# Side-chain changes in a nanobody against a DUF4303 protein

The target is a DUF4303 domain-containing protein from Bacteroidota, possibly one domain of a longer chain: MDYDSFAKECIVKLTALQKQLSDEFDLNGYANWFYNQATGLLTFSTGEIELNFRFFEVGSFSHKSGTWMWSWHNENTLGNAKETTTQVKDFGTVHNFAKLTEGCFSSDEFEAWEFTAIAAKLTNAIGGYRPVNDEGLKIFLVITEFVDNETAKSIKDKYIECGDHEYRRVAFVCQHLNFTTRVGFEESFETYEGMELSDEDDFQAWCNECEVVRVAEDGWNDNAMEFAKIRVVCEGCYFKMKTLNLESE

The starting binder is a nanobody (VHH): QVQLVESGGGLAKPGGSLRLSCVATGTIENVHVKGWYRQAPGKDRELVAEIRRSGTTKYADSVKGRFTISRDDAKNAVYLQMSDLKSEDTAVYYCNIWSLEWEFFDLELSDYWGQGTRVTVSS

This is the structural model for those sequences.
Amino acid sequence: MDYDSFAKECIVKLTALQKQLSDEFDLNGYANWFYNQATGLLTFSTGEIELNFRFFEVGSFSHKSGTWMWSWHNENTLGNAKETTTQVKDFGTVHNFAKLTEGCFSSDEFEAWEFTAIAAKLTNAIGGYRPVNDEGLKIFLVITEFVDNETAKSIKDKYIECGDHEYRRVAFVCQHLNFTTRVGFEESFETYEGMELSDEDDFQAWCNECEVVRVAEDGWNDNAMEFAKIRVVCEGCYFKMKTLNLESE
Amino acid sequence: QVQLVESGGGLAKPGGSLRLSCVATGTIENVHVKGWYRQAPGKDRELVAEIRRSGTTKYADSVKGRFTISRDDAKNAVYLQMSDLKSEDTAVYYCNIWSLEWEFFDLELSDYWGQGTRVTVSS
Repeated sequence: MDYDSFAKECIVKLTALQKQLSDEFDLNGYANWFYNQATGLLTFSTGEIELNFRFFEVGSFSHKSGTWMWSWHNENTLGNAKETTTQVKDFGTVHNFAKLTEGCFSSDEFEAWEFTAIAAKLTNAIGGYRPVNDEGLKIFLVITEFVDNETAKSIKDKYIECGDHEYRRVAFVCQHLNFTTRVGFEESFETYEGMELSDEDDFQAWCNECEVVRVAEDGWNDNAMEFAKIRVVCEGCYFKMKTLNLESE
Repeated sequence: QVQLVESGGGLAKPGGSLRLSCVATGTIENVHVKGWYRQAPGKDRELVAEIRRSGTTKYADSVKGRFTISRDDAKNAVYLQMSDLKSEDTAVYYCNIWSLEWEFFDLELSDYWGQGTRVTVSS
């Protein structure tokens, strides 16, 4: 199987998948649409009815430099997309398809669609999505599955809209953590900005005074919780507080 | 609707030159690849050359170093300069454009072909 024939077959298949997806869900009948990189959900809405789909980023094309970058190669790619597109790299290795194994190289936008179509084929995607413009880049996406409204709500409920950071995962902090003064930053586990959390984990932090109380109470009992008065912030605010408290004067 | 019109074919002697032209009637605004294919009597249609919007070109091994593809976006045209012609180059040459367009939530692949221009190379 030669690369050019494979890529052509994948493009033809993607156009058929996209038609099937659009027809099956009557997507052209939905006036509003929104994608959210934090939740990994693409939402179509009439104002009364929603459809939700999972998606991932295949890669990006820069018109400025004329280069393609695969998501598996991009340091800034969310772990899901990086791991998922590694399947494409692995396939390229097995079949000796150099364009699937080189992370960044000179290309063009038609080739970006070839790469997107190949990724859709190899991951059994159900369709594609219009490329997203982001600061001089075109980001190429595929849609992997429909998500029922109950499941979509559960996913969305783990996220909060913040005026400064848009949608981000919820985080829990004591009442004393703030954006102006250093009060200490104790965490339930070591964290870094952009890390992927399991469903069972939460970003949780408290100040030095709360840590003294927690140790004195031998854990988070009613007395310790009353002192801490845990509140909800977004992940962006969490790491802003962390940065403030870890800076040296 | 896009239509492709080829010209410049004809009779040539071995070692001679011809320049094929293809002009599109209509606008192709989106992502596309333009090319030339040929079909000799009794044979399958084969790629001769292609050119992308970036200017990147690809040639069949049988024509490398002898043929040059180029494009003129202002005239909505693509050209094939054929030099050092051989009898094996005798064929009908077809202009082709592949394009992708996003129509609402449908992704449309359009595959446009000209009617062909005949090239005959004989001693």

The site is largely helical. Binder CDR3 lies along a hydrophobic surface that includes target I11, L14, L27, F110 and W113, while CDR1 meets F110 and CDR2 faces the acidic D4, D108 and E114. Numbering is sequential along each chain, without an antibody scheme.

All structures and binding effects here are model predictions, and experiments might show otherwise. Each variant is built on, and compared with, the best design so far, called the current lead.

## 1. D106E

D106E, in CDR3, decreases predicted affinity. The aspartate hydrogen-bonds to target S22. The longer glutamate forms a salt bridge with target K19 instead, but also approaches D23, where repulsion may cancel the gain. Binder S54 picks up contacts with target D108, yet the starting design remains the lead.

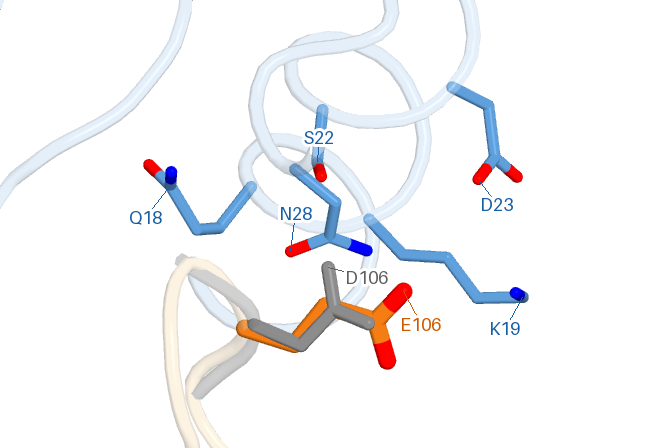
D106E near target K19, S22 and D23, with the old side chain gray, the new one orange and target residues blue. The close-ups each come from a single predicted structure, whose polar contacts are dashed; the text goes by what most predictions agree on, which may be fewer bonds.

## 2. R53S

R53S, in CDR2, is favored by the calculation and becomes the current lead. The arginine has no consistent partner, and serine only grazes target D108. Contacts say little here, though shedding a long, unpaired side chain may help the loop settle.

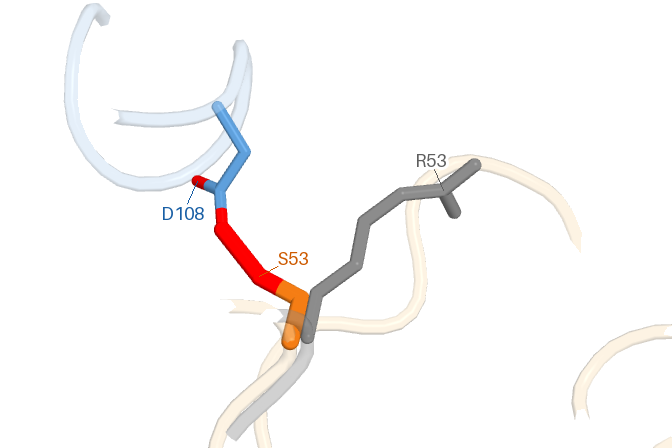
R53S beside target D108, with the old binder laid onto the new pose.

## 3. F105L

With F105L, in CDR3, predicted affinity is essentially unchanged. Both residues pack against target L27, F44 and Y129 and make a backbone hydrogen bond to Q18. Leucine gives up several contacts, including L21 and I143, but engages N28. This patch apparently accepts either hydrophobic shape, and F105 stays.

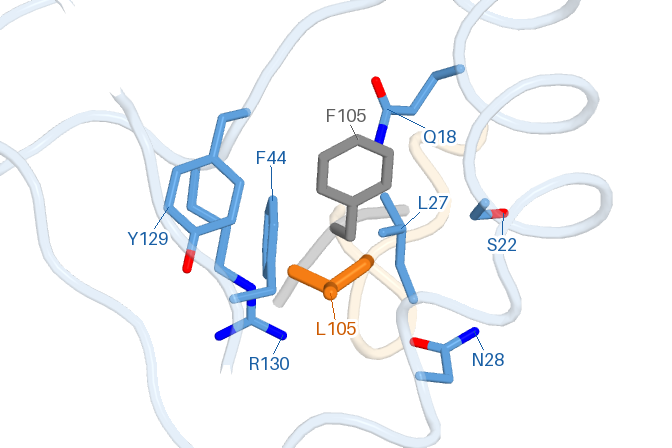
F105L among target Q18, L27, N28, F44 and Y129.

## 4. L100M

The calculation strongly disfavors L100M, in CDR3. Leucine nestles against target I11, F110 and W113. Methionine keeps the two aromatics but loses I11, and binder L107 loses W113. The branched shape probably fills this space better than a flexible, linear chain, so L100 is retained.

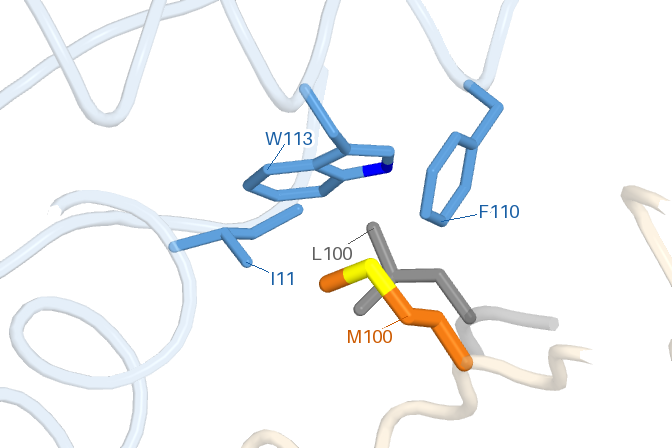
L100M against target I11, F110 and W113.

## 5. H32V

H32V, in CDR1, lowers predicted affinity and is dropped. Valine packs against target F110, which histidine only brushes, and binder K58 gains contact with target D4. However, binder W98 loses F110, suggesting that the new packing comes at a neighbor's expense.

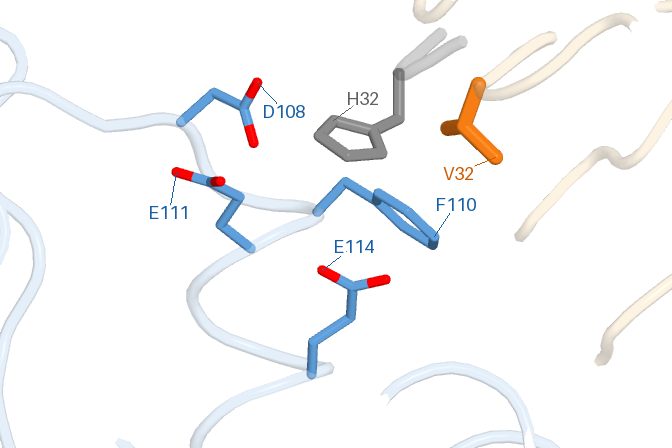
H32V near target D108, F110, E111 and E114.

## 6. H32L

Predicted affinity decreases sharply with H32L, which is also discarded. Leucine likewise presses against target F110, and this time binder L100 loses its hold on that ring. Both aliphatic replacements seem to compete with CDR3 for the same surface.

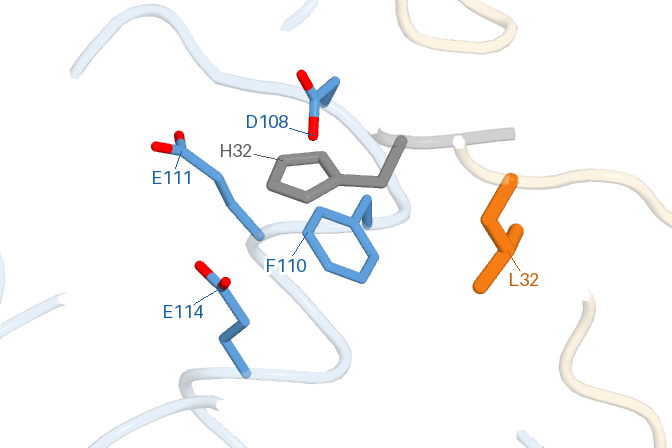
H32L near target D108, F110, E111 and E114.

## 7. R52V

R52V, in CDR2, is disfavored by the calculation. The arginine has no persistent contact in this model of the lead, and valine makes only a glancing one with target D108. In the starting model, though, R52 forms salt bridges with D108 and E114, so valine may forfeit some attraction to this acidic patch. R52 stays.

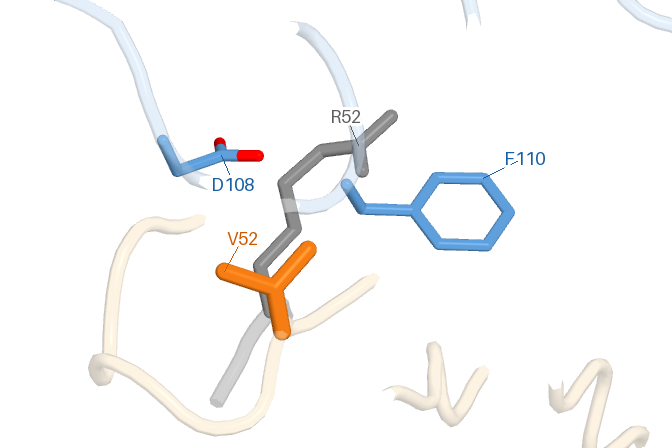
R52V near target D108 and F110, with the old binder laid onto the new pose.

## 8. S54V

S54V, in CDR2, decreases predicted affinity. Serine lightly touches target D108, whereas valine packs against both S107 and D108. Covering polar groups with a side chain that cannot hydrogen-bond may cost more than the packing returns. The lead keeps S54.

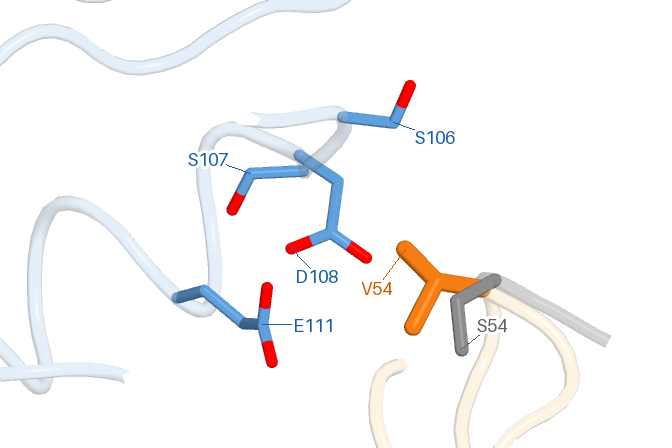
S54V beside target S107 and D108.

## 9. H32N

The calculation favors H32N, which joins R53S in the current lead. Like histidine, asparagine only skims target F110, and binder L107 even loses contact with target Q18. The contacts do not account for the improvement.

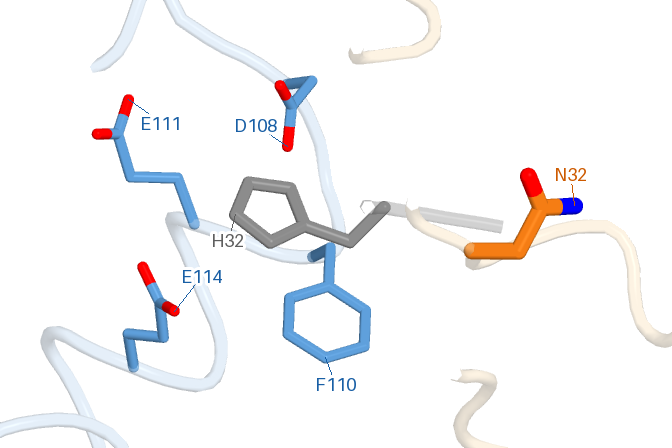
H32N near target D108, F110, E111 and E114.

## 10. N32W/R52Y

N32W/R52Y, spanning CDR1 and CDR2, increases predicted affinity, and both changes are carried forward. Tryptophan goes well beyond asparagine's light touch on target F110, packing against K8, I11, F110 and E114 and hydrogen-bonding to E114. Its indole offers both a broad face and an NH donor, a suitable combination where hydrophobic and charged surfaces meet. Tyrosine rests on target D4, giving up the salt bridges that R52 makes with D108 and E114 in the preceding lead.

The pose also shifts. Binder V31 and V33 leave target F110 as N30 arrives there, binder E50 pairs with target K8, and binder S53 hydrogen-bonds to D108. This variant alone cannot divide the credit between the two changes.

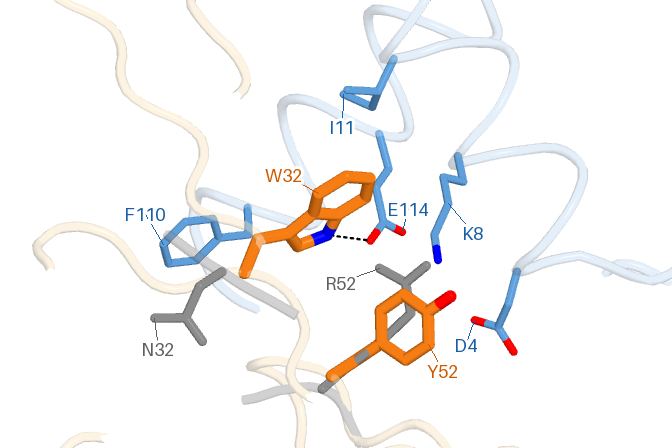
N32W/R52Y among target D4, K8, I11, F110 and E114, with the old binder laid onto the new pose.

## 11. T56R

T56R, in CDR2, is favored by the calculation and enters the lead. Threonine scarcely reaches target D4 and K99, while arginine forms salt bridges with D4, E111 and E114. Binder S54 also gains packing and a hydrogen bond with E111. Pairing with this acidic cluster evidently outweighs the nearby positive charge of K99.

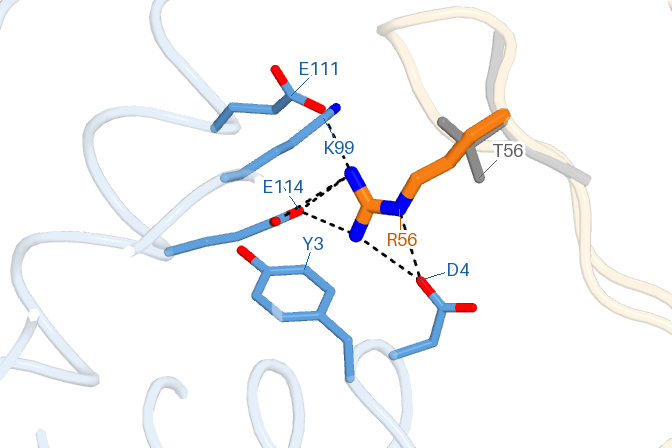
T56R among target D4, K99, E111 and E114.

## 12. Y52W

Y52W leaves predicted affinity about level. The larger ring keeps target D4 and adds K8 and E114, but binder L100 loses target W113. Gain and loss may offset each other, and the lead keeps Y52.

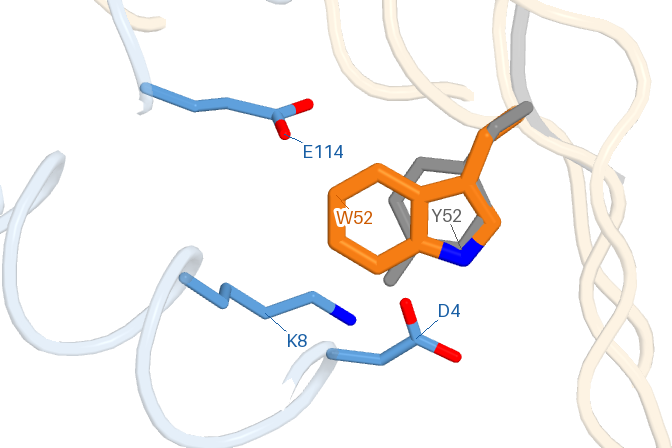
Y52W beside target D4, K8 and E114.

## 13. S54T

The calculation is indifferent to S54T. Serine hydrogen-bonds to target E111 and, through its backbone, to D108. Threonine packs against both but makes neither bond, apparently an even trade. S54 stays.

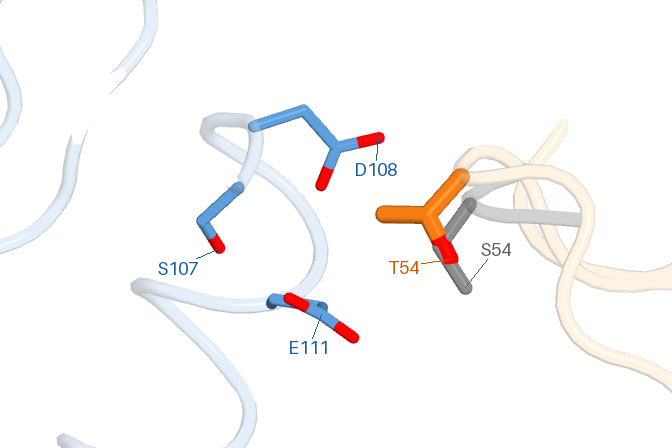
S54T near target S107, D108 and E111.

## 14. W32N/W102S

Predicted affinity decreases with W32N/W102S, in CDR1 and CDR3, and neither change is kept. Asparagine retains only a faint contact with target F110, losing tryptophan's wider packing and its hydrogen bond to E114. Binder V31 and V33 return to F110, which N30 and S53 leave, and binder Y52 loses target D4. At position 102, serine still contacts target W113, so the visible damage centers on CDR1 and CDR2.

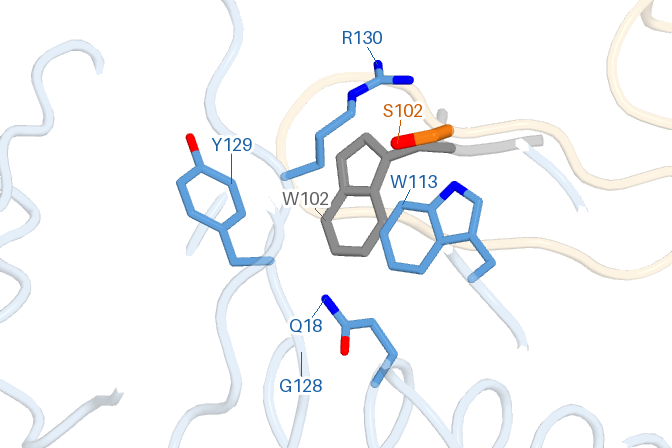
W102S, one of the two changes, near target Q18, W113, Y129 and R130.

## 15. W102S

W102S alone has little effect on predicted affinity, and the lead keeps W102. Serine preserves the contact with target W113 and adds a hydrogen bond to R130. The large ring thus seems dispensable, which points to the removal of W32 as the main cause of the previous variant's decline.

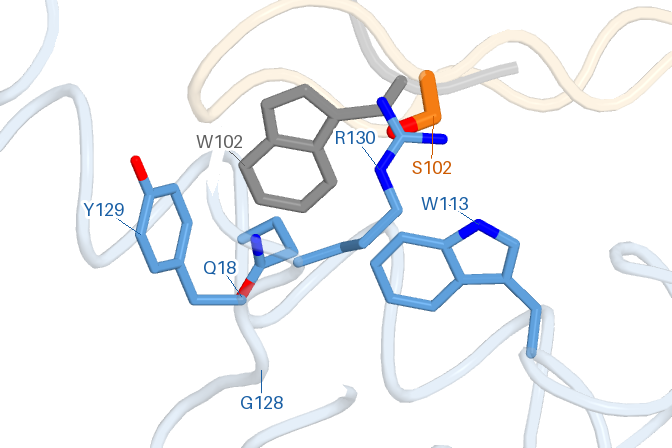
W102S on its own near target Q18, W113, Y129 and R130.

## 16. Y52P/L109P

Y52P/L109P, in CDR2 and CDR3, is strongly disfavored by the calculation and is not adopted. In the lead, Y52 lies against target D4, and L109 against I11 and V12. The double variant cannot be placed reliably, so its contacts are unknown. Proline removes a backbone NH and restricts the chain, which could distort either loop, but neither change can be singled out.

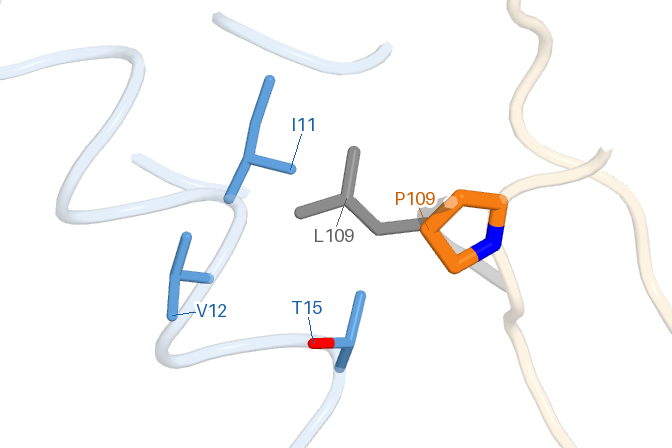
L109P, one of the two changes, near target I11, V12 and T15.

## The resulting design and what the target wants

The best design is the lead from variant 11, carrying H32W/R52Y/R53S/T56R relative to the start. Its predicted affinity is far higher, and its interface is modelled with confidence.

Its sequence is: QVQLVESGGGLAKPGGSLRLSCVATGTIENVWVKGWYRQAPGKDRELVAEIYSSGRTKYADSVKGRFTISRDDAKNAVYLQMSDLKSEDTAVYYCNIWSLEWEFFDLELSDYWGQGTRVTVSS

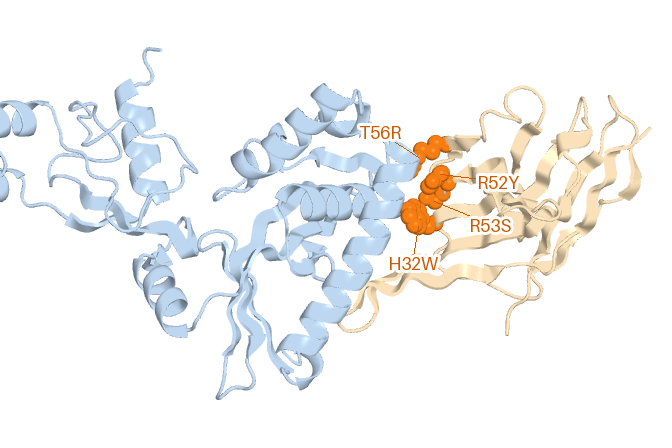
The whole final complex, with the target pale blue, the binder pale orange and side chains that differ from the start as orange spheres.

The predictions favor a closely fitted hydrophobic center. Binder L100 meets target I11, F110 and W113, and leucine does much better there than methionine. Binder L107 and L109 extend this packing, although neither is tested alone. With Y52 present, position 32 favors tryptophan, which spans I11 and F110 and hydrogen-bonds to E114.

Along the acidic edge, the predictions favor arginine at binder position 56, reaching target D4, E111 and E114, and small hydroxyl side chains at 53 and 54, near D108. Binder E50 and K58 add salt bridges to target K8 and D2. There is latitude at position 52 (tyrosine or tryptophan), 102 (tryptophan or serine) and 105 (phenylalanine or leucine).

The changes to avoid, in the backgrounds tried, are valine or leucine at 32, valine at 52 or 54, glutamate at 106, and paired prolines at 52 and 109. Extra contact appears most useful when it suits the local polarity and leaves the packing around target F110 and W113 intact.